# Substitutions in a minibinder against an Actinomycetota phosphoribosyltransferase

The target was a phosphoribosyltransferase from an Actinomycetota bacterium.

Target sequence: MIHRFKDRNEAGELLANHLKDRFDSKDTVVVAIPRGGLAVALPIAKELNAPVQVIVVRKLRAPEQPELAIGALSSGGFIYLNEHLIKSLHVSEDELAKIKEKESEELLRREKLLNAVGERLEVKEKNVLLVDDGIATGATIEVAIRALKAARPRSISIAVPIASLRSVERLHRYADHIFALQTPVSMEAIGDFYESFPQLSDEQALRLLEQGLERINVTYNS

Starting binder: MKKLPVLVEFDTKDKEEIEKRSEKIAKSFEPFFKKVYGLKNVKVEVEKDEDGFVFIDFEEVED

Predicted structure:
Amino acid sequence: MIHRFKDRNEAGELLANHLKDRFDSKDTVVVAIPRGGLAVALPIAKELNAPVQVIVVRKLRAPEQPELAIGALSSGGFIYLNEHLIKSLHVSEDELAKIKEKESEELLRREKLLNAVGERLEVKEKNVLLVDDGIATGATIEVAIRALKAARPRSISIAVPIASLRSVERLHRYADHIFALQTPVSMEAIGDFYESFPQLSDEQALRLLEQGLERINVTYNS
Amino acid sequence: MKKLPVLVEFDTKDKEEIEKRSEKIAKSFEPFFKKVYGLKNVKVEVEKDEDGFVFIDFEEVED
């Protein structure tokens, strides 16, 4: 029997209640993976009285095995390289340079869109709570964690409403804590655990980010 | 000034091999950061943590 969340907002509210009193808002930053992760992150950031930021991540894919990530570029200028994969897959310096340039162009395009509204990703010495609407394989979360680690946060924790058990077991190697309301043994798609799971537009994501920033201003000015 | 961090994961803990390969990576990133981020003069700093990750920091300097 699948227990389904009504939507991302309900899932975020339930997760926020689970996280209540676990984080000091002074040192905690809620970092959302767009676009769906923002909808989950807003109730959490409100409950924790913590700022919300967005991480955009571009995978550096292996040329002949594009399902494998040999690195990542993220908003904020954070970069991760998996040098042993680059070596073992025989990725040349010229190939890597071309991949970095191509992915940086797309990253900067997306970052420019988000920077019209949001603050730059800044996590040094913060307790990062990385939020998404679910984890199926964990591939995106893994590269996001490594990109964030480049910025030297104090800690990195993961909070999602739903994560496959296999992903949780694997991600413990990379995160200080993992918070998931449901951990099914297997899952085909994250959306199977939501009654309403619409694809969010860039406009909707920007509006959500604006809501998070308004709450931050009220918190610090009061 | 601006500090652009690169995190590298190696399959070895051999300090000499890490230093050699990190220097090669740093050289490859200098033109990338100049082209993509417009940095002029960069100072490169390499730091190894205890988990086998290597931080290569590119910092813009005035001379």

All structures and binding changes described here were computed, and none was measured.

## The first strand and adjoining loop

Round 1 gave the binder methionine in place of Leu4, leucine in place of Pro5, glutamate in place of Asp11 and threonine in place of Val36. When these entered the starting design, the first incumbent, predicted binding declined sharply. Pro5 had rested against target Phe78 and Ala150, Asp11 against target His84, and Val36 against target Leu108. No reliable complex emerged to show which change mattered.

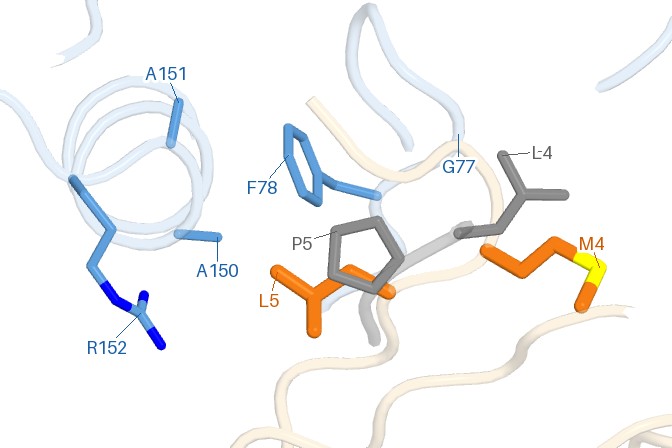
Leucine in place of Pro5 and methionine in place of Leu4 near target Gly77, Phe78 and Ala150, with old side chains gray, new ones orange and target residues blue. Each close-up shows one of several predicted models, with close polar atoms joined by dashes; the text goes by what most predictions agree on, which may be fewer bonds.

Round 2's variant, with methionine in place of Leu4 and glutamine in place of Pro5, was predicted to bind better and became the incumbent. Met4 lay against target Gly77, which leucine had only grazed. Gln5 kept the backbone hydrogen bond to target Ile79, added another to Gly77 and bonded to the backbone of Ala150. Proline lacks an amide hydrogen, so replacing it plausibly extended the strand pairing, although neither substitution was tested alone.

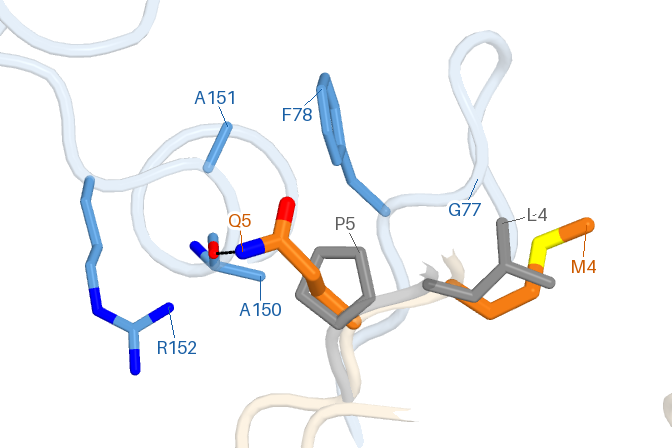
Glutamine in place of Pro5 and methionine in place of Leu4 near target Gly77, Phe78 and Ala150.

In round 3, tyrosine in place of Phe10 left predicted binding essentially unaltered and was not kept. Both rings lay against target Glu83, and the hydroxyl added no contact.

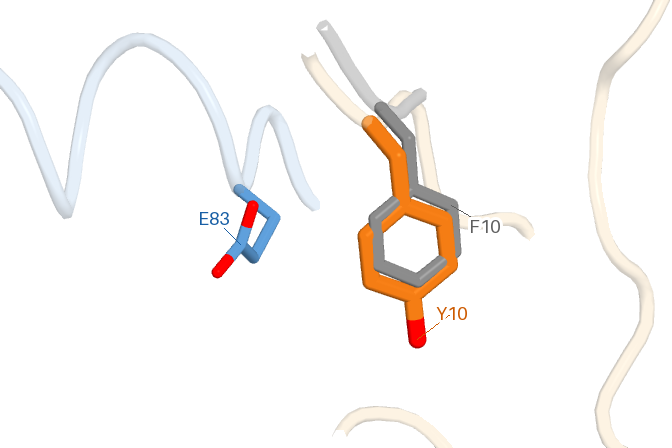
Tyrosine in place of Phe10 beside target Glu83.

For round 4's variant, with leucine in place of Met4, proline in place of both Gln5 and Asp11, and isoleucine in place of Phe29, predicted affinity fell steeply. No dependable pose was found. The substitutions removed side chains that had hydrogen-bonded to target Ala150 and His84, and a helix ring lying against target Ile79, Leu81 and Lys100.

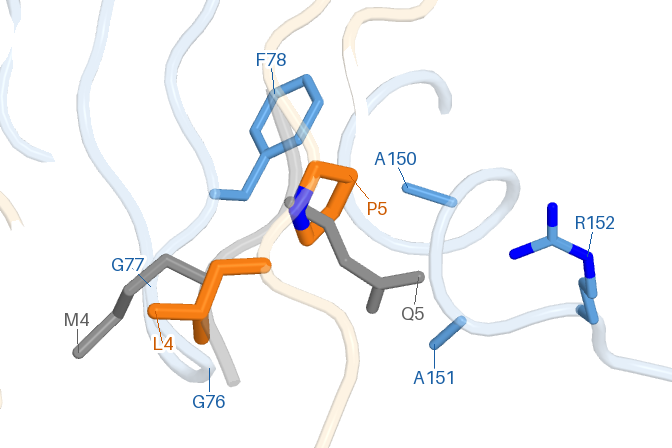
Proline in place of Gln5 and leucine in place of Met4 near target Gly77, Phe78 and Ala150.

## The third strand, loops and helix

In round 5, tryptophan in place of Phe53 and methionine in place of Phe55 left the modelled hold on the target much looser. These third-strand rings had grazed target Lys149 and rested on Ala150 and Arg152, respectively. Such modest contacts did not explain why no credible complex formed.

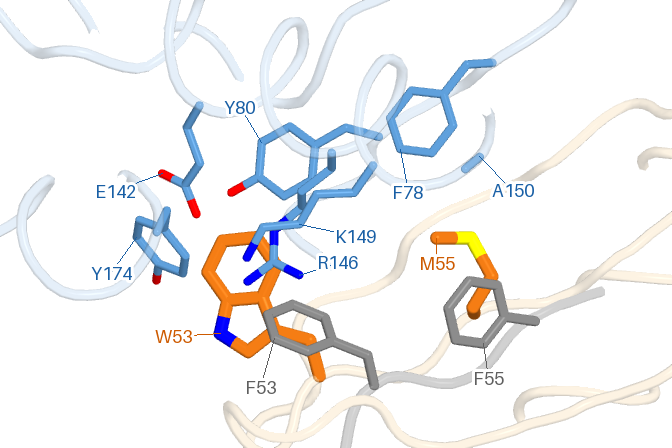
Methionine in place of Phe55 and tryptophan in place of Phe53 near target Arg146, Lys149 and Ala150.

When glycine in place of Asp11 was introduced in round 6, predicted binding improved, giving a new incumbent. Aspartate had hydrogen-bonded to target His84, whereas glycine only brushed Glu83 and His84. Lost contact could not explain the gain, but a more flexible loop, or less negative charge near target Glu83, may have helped.

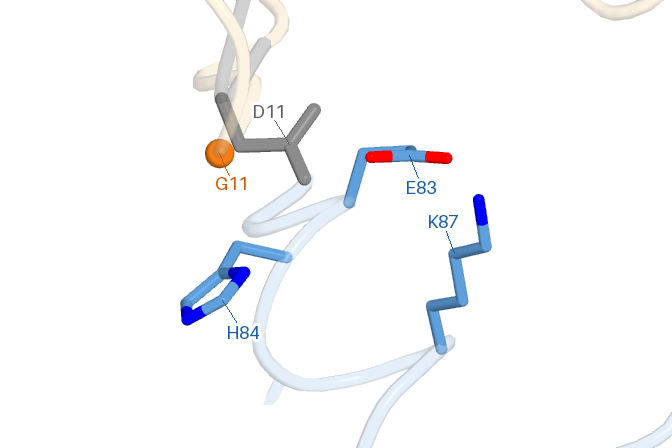
Glycine in place of Asp11 near target Glu83, His84 and Lys87.

Round 7 combined asparagine in place of Phe29, glutamate in place of Pro31, aspartate in place of Glu50 and arginine in place of Phe55. The variant was expected to bind better, and all four were carried forward. Asn29 traded the ring's packing for a hydrogen bond to target Lys100, a natural partner for an amide oxygen. The other positions made no lasting contact before or after, though removing proline may have steadied the helix. Individual contributions remained unresolved.

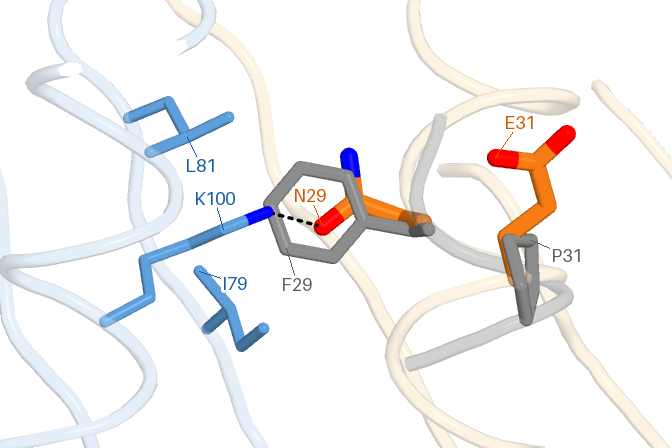
Asparagine in place of Phe29 and glutamate in place of Pro31, with target Ile79, Leu81 and Lys100.

In round 8, tyrosine in place of Phe53 with phenylalanine in place of Arg55 scarcely altered predicted binding, and the incumbent stayed. Phe55 gained packing on target Lys149, Ala150 and Arg152, while Tyr53 only skimmed Arg146, where phenylalanine had rested. The changes may have offset each other.

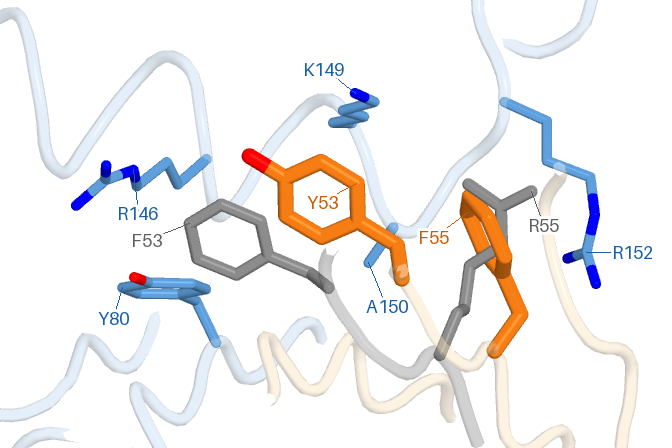
Phenylalanine in place of Arg55 and tyrosine in place of Phe53 near target Arg146, Lys149, Ala150 and Arg152.

## The first strand and the helix face

For round 9's variant, with tryptophan in place of Val6, asparagine in place of Gly11, tyrosine in place of Lys24 and histidine in place of Phe32, predicted affinity fell sharply. Val6 had fitted against target Ile79 and Leu81, Lys24 had formed a salt bridge with Glu93, and Phe32 had covered Ile79, Lys100, Glu101 and Ser104. Tryptophan may have been too bulky, but no trustworthy pose was available to check.

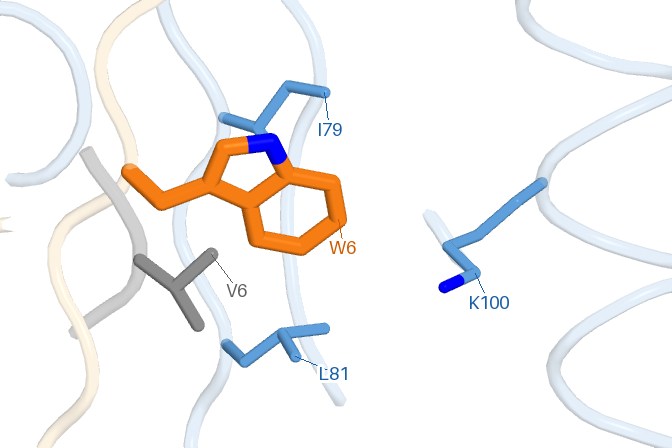
Tryptophan in place of Val6 near target Ile79, Leu81 and Lys100.

In round 10, leucine in place of Glu9, asparagine in place of Ile25, isoleucine in place of Asn29 and glutamate in place of Tyr37 loosened the predicted hold. The binder adopted a different pose. Glu9 had hydrogen-bonded to target Tyr80 and paired with the backbone of Leu81, Glu83 and His84, whereas Leu9 lay against His18 and Phe179. Ile29 moved to target Leu165, and Tyr37's packing on target Gly77 and Leu108 vanished. These losses together may have dislodged the binder.

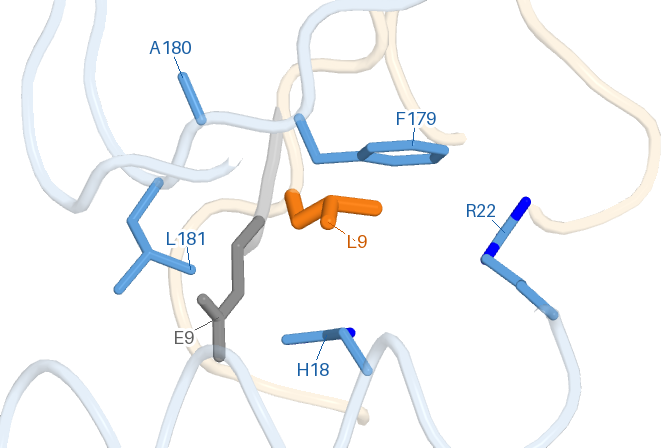
Leucine in place of Glu9 near target His18, Phe179 and Ala180, with the old binder laid onto the new pose.

When lysine in place of Met4 and phenylalanine in place of Lys24 were introduced in round 11, predicted binding held steady, and neither was kept. Lys4 still lay against target Gly77. Phe24 touched target Glu93 but could not form a salt bridge. Binder Arg21 took over that pairing, perhaps compensating.

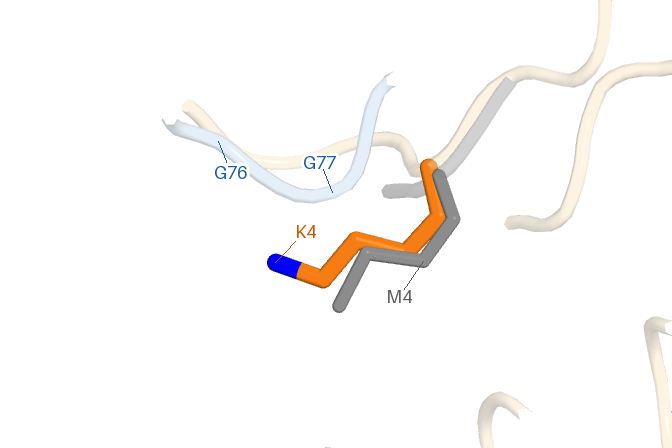
Lysine in place of Met4 beside target Gly76 and Gly77.

Round 12's variant, with isoleucine in place of Val6, arginine in place of Glu17, isoleucine in place of Asn29 and phenylalanine in place of Val36, was predicted to bind less well. Ile6 preserved valine's contacts, and Phe36 spread across target Glu101, Ser104, Glu105 and Leu108. However, the charge reversal at position 17 removed a salt bridge to target Lys87, and Ile29 could not hydrogen-bond to Lys100. The added packing apparently did not make up for the losses.

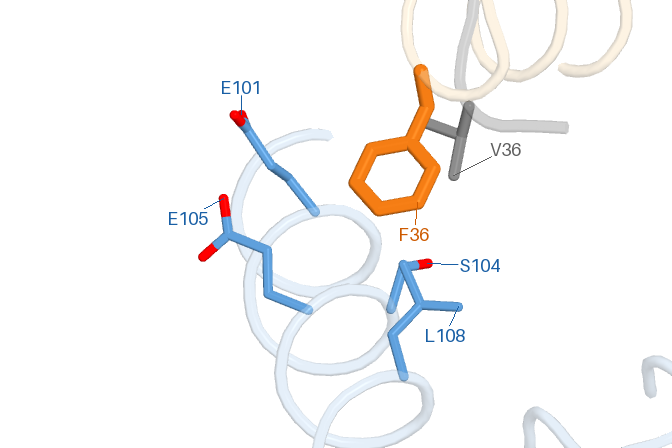
Phenylalanine in place of Val36 near target Glu101, Ser104, Glu105 and Leu108.

## The strands and helix margins

In round 13, arginine in place of Met4, isoleucine in place of Gln5, asparagine in place of Glu9 and glutamate in place of Phe53 reduced predicted binding. Backbone pairing survived, and Glu53 formed a salt bridge with target Arg146. However, Asn9 lacked the hydrogen bond to target Tyr80, and Arg4 brought positive charge near target Arg120. Either could have contributed.

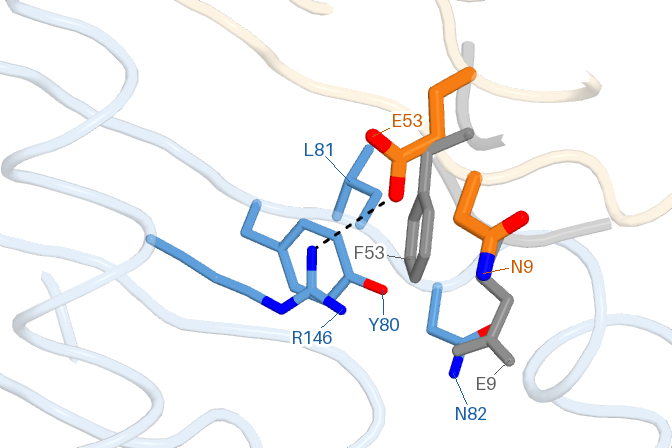
Asparagine in place of Glu9 and glutamate in place of Phe53 near target Tyr80, Leu81 and Arg146.

For round 14's variant, with lysine in place of Gly38, predicted affinity stayed level, and the incumbent remained. Neither residue at this loop position engaged the target consistently.

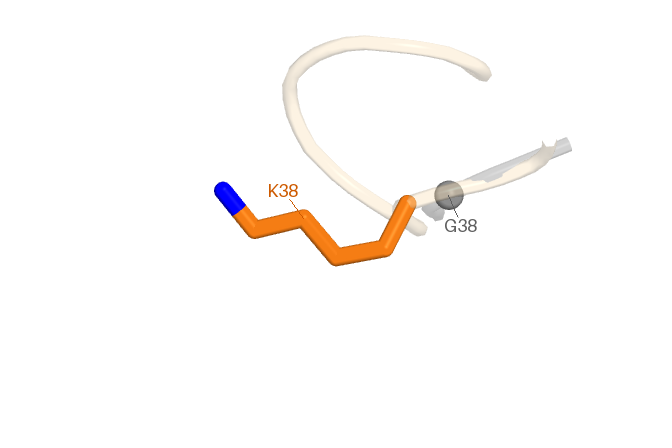
Lysine in place of Gly38, with no target residue close enough to be drawn.

In round 15, leucine in place of Met4, isoleucine in place of Gln5, valine in place of Leu7 and tyrosine in place of Arg21 left the computed hold looser. The strands stayed paired, but the shorter Val7 no longer reached target Arg146, and uncharged Tyr21 lost the salt bridge to target Glu83. These losses probably outweighed Ile5's new contact with target Ala150.

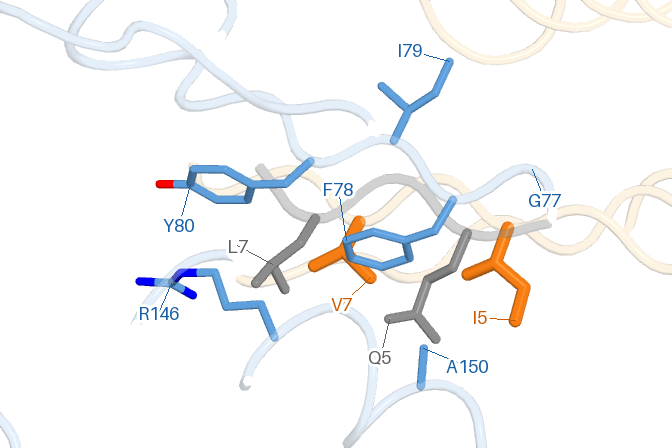
Isoleucine in place of Gln5 and valine in place of Leu7 near target Phe78, Arg146 and Ala150.

When phenylalanine in place of Met4 and proline in place of Phe33 were introduced in round 16, predicted binding declined. Phe4 reached target Ile79 as well as Gly77, but Pro33 lost contact with both. Binder Phe32 also left target Ile79, and the Lys24 salt bridge broke, suggesting that proline had disturbed the helix.

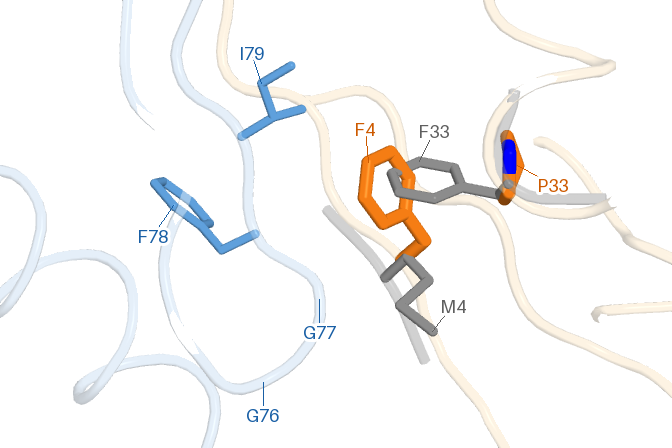
Phenylalanine in place of Met4 and proline in place of Phe33 near target Gly77 and Ile79.

## What the target wants from a binder

The best design came from round 7 and was predicted to bind far better than the start. It carried Met4, Gln5, Gly11, Asn29, Glu31, Asp50 and Arg55.

Final binder: MKKMQVLVEFGTKDKEEIEKRSEKIAKSNEEFFKKVYGLKNVKVEVEKDDDGFVRIDFEEVED

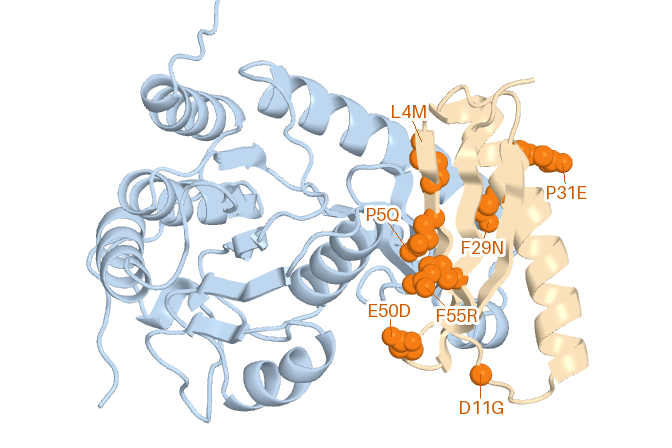
The final complex, with the target pale blue, the binder pale orange and side chains that differ from the start as orange spheres.

The predictions favored a binder strand whose positions 5, 7 and 9 paired with the target backbone from Gly77 to His84. The preferred design had glutamine rather than proline at 5, a compact hydrophobic side chain at 6 against target Ile79 and Leu81, and a leucine at 7 reaching target Phe78 and Arg146. Glu9 bonded to target Tyr80. Glycine at 11 was the only gain traced to a single substitution.

Along the helix, the predictions favored binder Glu17 opposite target Lys87, basic residues at 21 and 24 opposite target Glu83 and Glu93, and Asn29 beside target Lys100. Aromatic rings at binder positions 32, 33 and 37 covered the target surface around Gly77, Ile79 and Leu108. Positions 10 and 38 tolerated the changes tried.

The predictions disfavored variants with proline at 11 or 33, tryptophan at 6 or 53, isoleucine at 29, or no glutamate at 9 or 17, although each of these was tested only alongside other substitutions.